# Tuning a minibinder against a cyanobacterial XRE regulator

The starting design was a 70-residue minibinder that laid two helices across an XRE family transcriptional regulator from Cyanophyceae.

The target sequence, possibly a single domain of the protein: MTKHPLYKLYQPKIGKLIRSIRLELGMTQEQFAAYLGVVYPTVNRWENGHTQPSLMALRLIEKLLIDLGERGQEFLQQLQNRL

The starting binder: MSLEEELEILEEAMAKLDKKYMKGEEEIDKLGVSEEKKKKLKAALFDRNKKEFREINKEIDEVEKKIKAQ

On the binder's first helix, D18, Y21 and M22 gathered around target L55, while E25 formed a salt bridge with target R59. On the second, F46, N49, K50 and F53 covered a largely hydrophobic patch that included target M56, A57 and L60. Farther along, binder N57 and D61 met the target loop residues V38 and V39, and binder E64 paired with target R45.

All structures and effects on binding here were computed, not measured, with each verdict resting on how a structure prediction model rated the interface.

## The first helix and the target's V38 loop

The first design changed E to Y at position 25, and it underperformed the starting design in silico. Binder E25 had offered a negative charge to target R59, and with tyrosine there the binder could not be placed reliably. Loss of the salt bridge was a plausible cause.

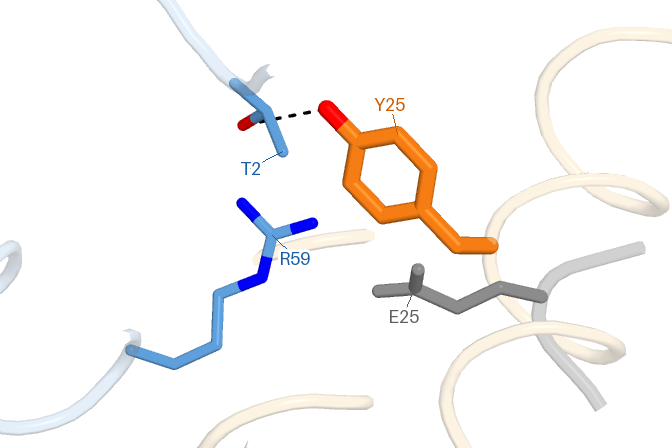
E to Y at position 25 near target T2 and R59, with the old side chain in gray, the new one in orange and target residues in blue. Dashes in these pictures mark polar contacts in a single prediction; only those that persist from model to model count as bonds in the text.

With D to K at position 18, predicted binding was weaker than for the starting design. Binder D18 had rested against target S54 and L55 and hydrogen bonded to the L55 backbone, whereas the lysine design had no dependable docking position. Target L55 sat at the start of a helix, where exposed backbone NH groups generally suit a carboxylate better than a positive side chain.

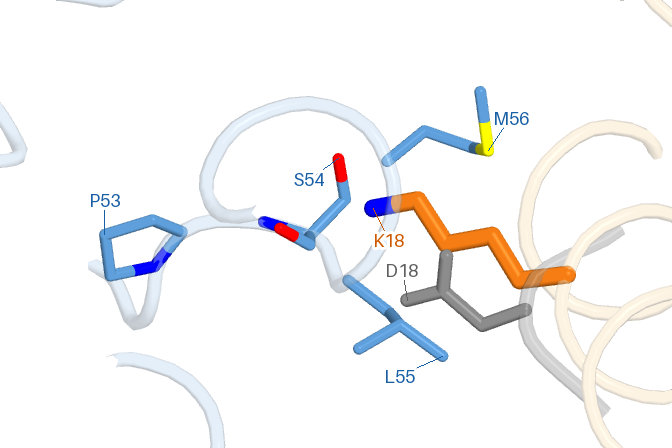
D to K at position 18, laid onto the earlier design's pose, with target P53, S54, L55 and M56.

Mutating N to D at position 57 put the design far ahead in the prediction. The asparagine had simply leaned on target V38. Aspartate kept that contact, reached target T42, and hydrogen bonded to both T42 and the backbone of target V39. Elsewhere, binder L17 came against target M56.

The two side chains are similar in size, but aspartate is charged and accepts hydrogen bonds through both oxygens, which probably suited this junction of loop and helix. The D57 design became the running best.

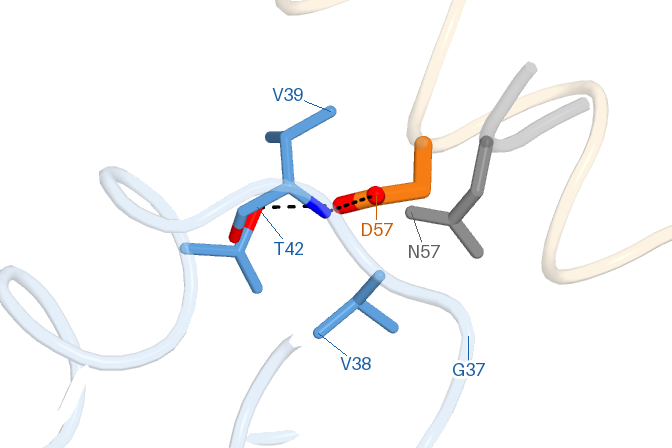
N to D at position 57, with target G37, V38, V39 and T42.

On that background, D to L at position 18 made predicted binding far weaker. In the running best, binder D18 hydrogen bonded to the backbone of both target L55 and M56. A leucine side chain cannot do that, and the modelled complex became uncertain. Despite its hydrophobic neighbors, this spot seemed to call for a polar partner for the backbone.

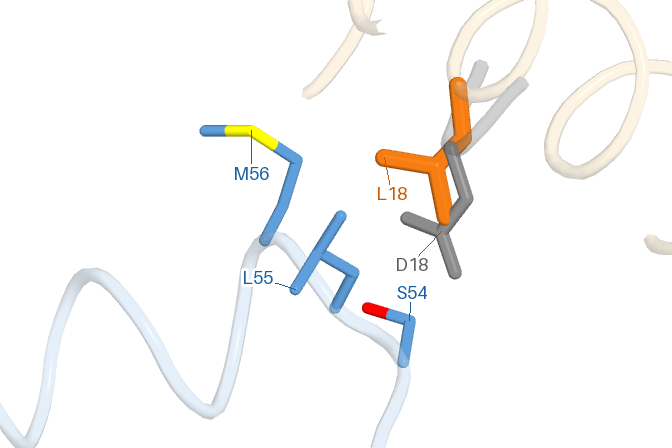
D to L at position 18, superimposed on the earlier design's pose, with target S54, L55 and M56.

## The edge at target R45

A design with E to R at position 64 outperformed the running best in silico. Binder E64 had made a salt bridge with target R45, and the arginine instead lay against R45, bringing like charges close together. Arginines can stack on one another, but the contacts did not really explain why this should beat a salt bridge. R64 was carried forward with D57.

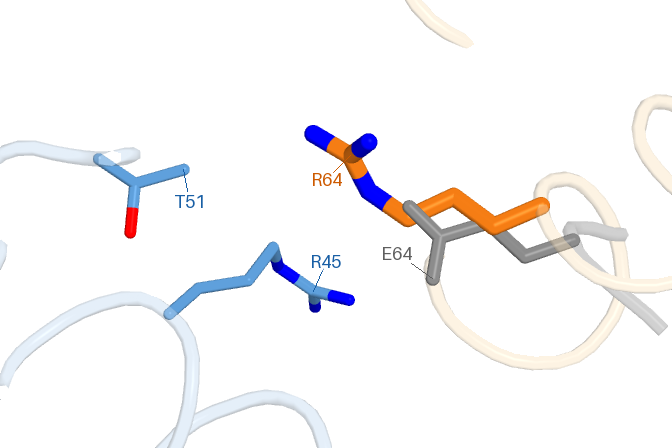
E to R at position 64, with target R45 and T51.

Changing R to P at position 64 left the design far behind in the prediction. The contact with target R45 disappeared, and proline found no lasting replacement. Proline also lacks the backbone NH that a helix relies on, so it may have distorted the end of the binder's second helix.

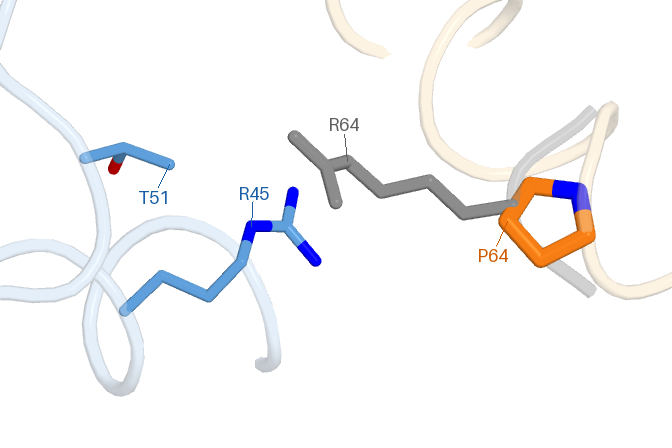
R to P at position 64, with target R45 and T51.

## Along the second helix

For F to M at position 46, predicted binding was essentially unchanged. Methionine touched the same target residues as phenylalanine, M56, R59, L60 and K63, and binder M22 picked up a contact with target Y7. A flexible hydrophobic chain could apparently stand in for the ring. The running best kept F46.

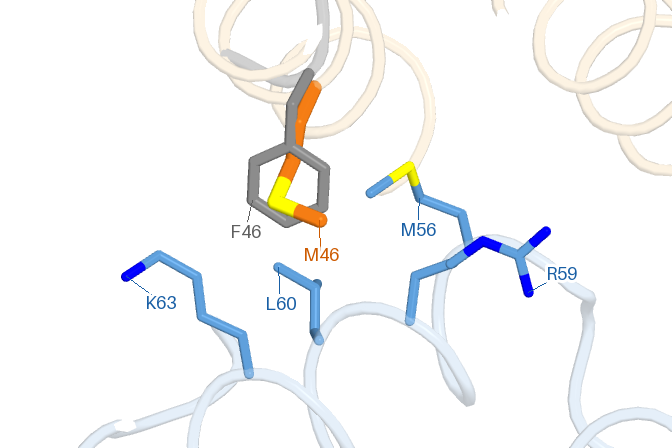
F to M at position 46, with target M56, R59, L60 and K63.

The next design combined R to P at position 54 with D to L at position 61, and it underperformed heavily in silico. Binder R54 had hydrogen bonded to the backbone of target L36 and touched target G37, while proline held no stable contact. The binder also sat differently, with position 61 leaving target V39 for target L23, G26, M27 and T28. A proline in mid-helix was a natural suspect, but neither mutation was tested alone.

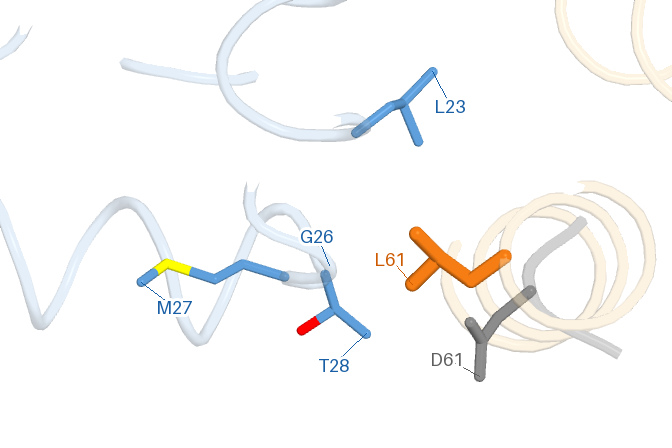
D to L at position 61, with the old binder laid onto the new pose beside target L23, G26, M27 and T28.

Pairing N to F at position 49 with R to E at position 64 gave weaker predicted binding. Binder F49 met target M56 as the asparagine had, and E64 restored the salt bridge with target R45. However, binder L17 lost target M56, and binder D57 no longer fitted snugly against target T42. Glutamate at 64 had already trailed arginine, so that reversal could have accounted for the result, leaving the effect of F49 unclear.

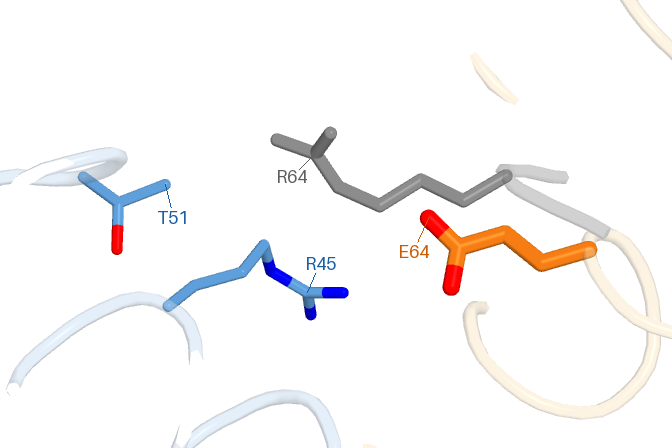
R to E at position 64, with target R45 and T51.

## The backbone contacts and the patch between them

Together, D to N at position 18 and D to I at position 57 came out far behind the running best in the prediction. Both binder aspartates had hydrogen bonded to target backbone, D18 at L55 and M56 and D57 at V39, and without them no trustworthy arrangement emerged. Asparagine removed a charge, and isoleucine removed both charge and side-chain hydrogen bonding. Their shares of the loss could not be separated.

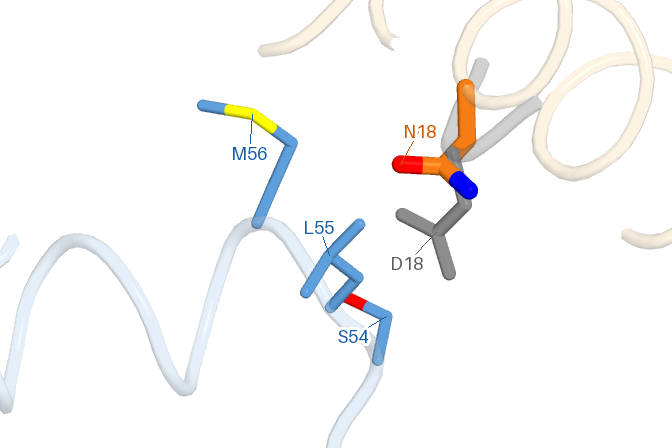
D to N at position 18, laid onto the earlier design's pose, with target S54, L55 and M56.

Predicted binding was much weaker after F to Q at position 53. The binder's ring had spanned target V38, M56, A57 and L60, linking the loop to the hydrophobic helix face. With glutamine, the binder's placement was unresolved, probably because a smaller, polar side chain covered that surface poorly.

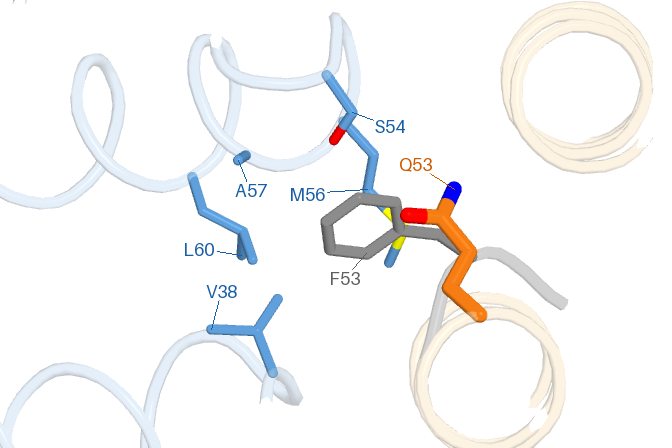
F to Q at position 53, with target V38, S54, M56, A57 and L60.

The design carrying D to S at position 57 underperformed in silico by a wide margin. Serine only grazed target V38 and lacked the aspartate's hydrogen bonds to target V39 and T42. A new hydrogen bond from binder R54 to the backbone of target Y35 did not compensate. Serine is polar, but it likely lacked the reach and charge this site favored.

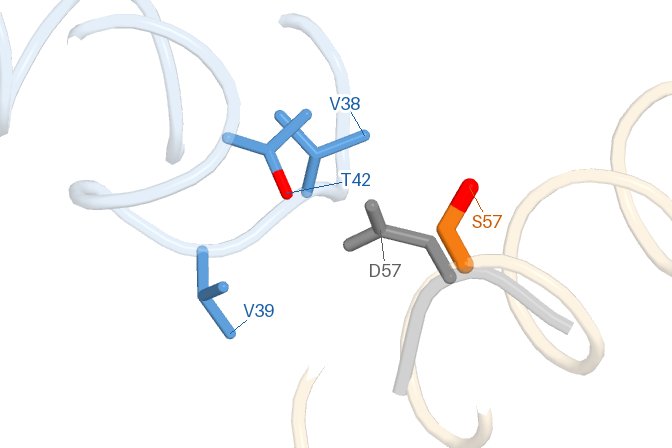
D to S at position 57, with target V38, V39 and T42.

Going from D to G at position 57 also made predicted binding far weaker. Glycine kept no consistent hold on the target, and binder L17 slipped off target M56. Glycine may have loosened the helix as well, but the simplest reading of asparagine, serine and glycine together was that the carboxylate mattered.

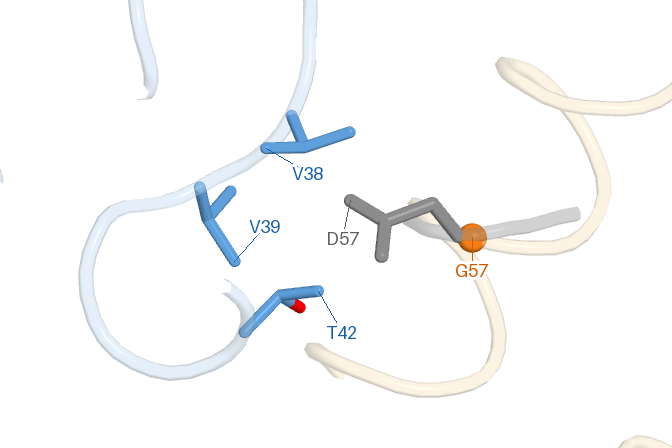
D to G at position 57, with target V38, V39 and T42.

With F to Y at position 46, the design fell far behind in the prediction. Phenylalanine had nestled among target M56, R59, L60 and K63, but tyrosine turned up against target P41, on another part of the surface. Binder L17 and N49 both lost target M56. Since methionine had been tolerated here, the likely problem was fitting an added polar hydroxyl into a largely nonpolar site.

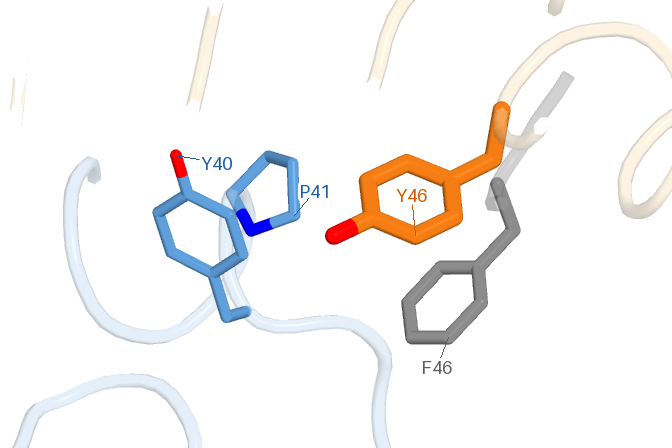
F to Y at position 46, with the old binder laid onto the new pose beside target Y40 and P41.

Combining M to R at position 22 with F to S at position 53 yielded much weaker predicted binding. Binder M22 had touched target L55, and F53 had covered the patch between target V38 and L60. The new design could not be docked with any certainty. Losing the ring fitted the earlier glutamine result, although the charge at position 22 may also have contributed.

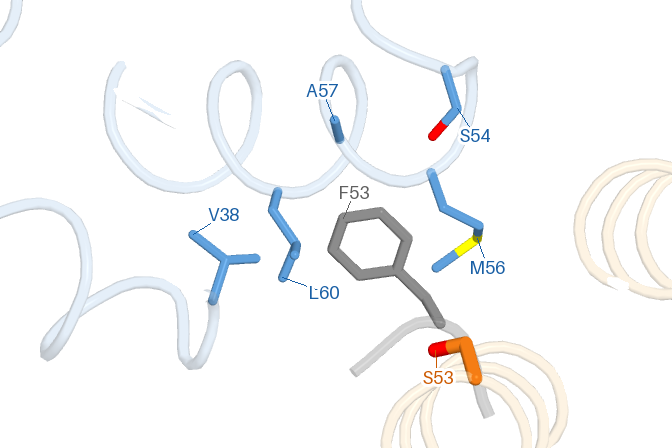
F to S at position 53, superimposed on the earlier design's pose, with target V38, S54, M56, A57 and L60.

## Beside target R45 and L60

A mutation of R to D at position 64 underperformed the running best in silico. Where arginine had lain against target R45, the short aspartate scarcely reached it. Both acidic residues had now trailed arginine, suggesting that side-chain reach and surface contact counted for more here than opposite charge.

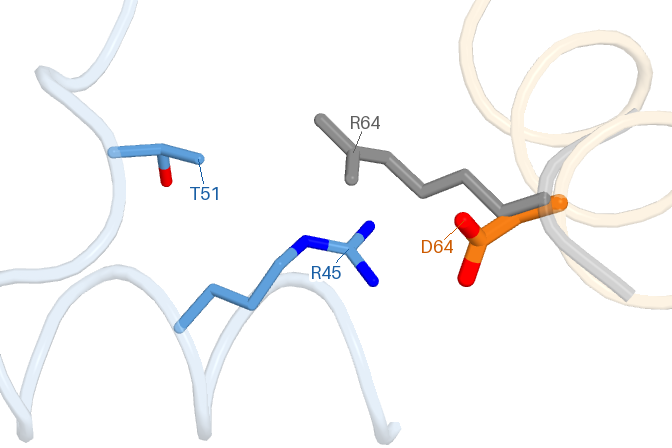
R to D at position 64, with target R45 and T51.

The design with K to R at position 20 and K to I at position 50 came out ahead in the prediction. Binder position 20 made no persistent target contact before or after. At position 50, lysine had touched target L60, and isoleucine touched both L60 and M56. Binder M22 also gained target Y7, and binder K42 moved near the like-charged target R59.

Some contacts were given up: binder D18 lost its hydrogen bond to the target M56 backbone, binder F53 lost target L60, and binder D57 sat less closely against target T42 while keeping that hydrogen bond. Better hydrophobic coverage by I50 was a plausible explanation for the gain, but neither mutation was isolated. Both were carried forward.

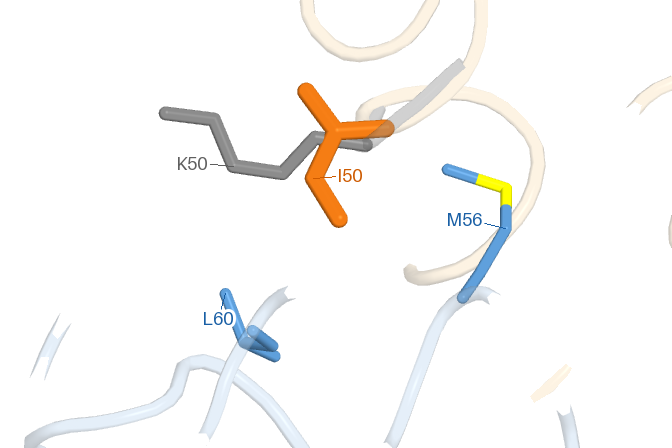
K to I at position 50, with target M56 and L60.

## The interface as a whole

That design was the best overall, and it far outperformed the start in silico, with a confidently predicted interface. It carried K to R at position 20, K to I at position 50, N to D at position 57 and E to R at position 64.

Its sequence: MSLEEELEILEEAMAKLDKRYMKGEEEIDKLGVSEEKKKKLKAALFDRNIKEFREIDKEIDEVRKKIKAQ

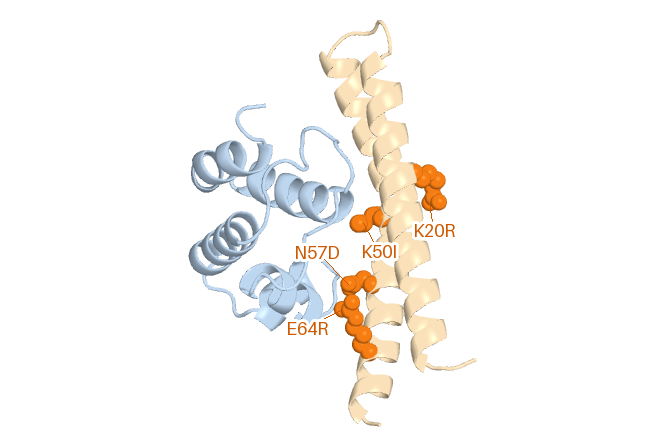
The whole final complex, with the target in pale blue, the binder in pale orange and the side chains that differ from the start as orange spheres.

The predictions favored a hydrophobic center flanked by aspartates that hydrogen bonded to the target's backbone. Binder D18 served the helix beginning at target L55, and binder D57 served target V39 and T42. Every design that replaced either aspartate fell behind. Between them, the surface around target M56 and L60 suited phenylalanine at binder position 53 and phenylalanine or methionine at 46, with isoleucine at 50 a likely help. At the edges, the predictions preferred glutamate at binder position 25 facing target R59 and, less intuitively, arginine at 64 against target R45.

They disfavored polar replacements at binder position 53, even the added hydroxyl of tyrosine at 46, and designs with proline in the second helix. For stronger predicted binding, the pattern to follow was to keep the helices intact, the center nonpolar and a carboxylate at both 18 and 57.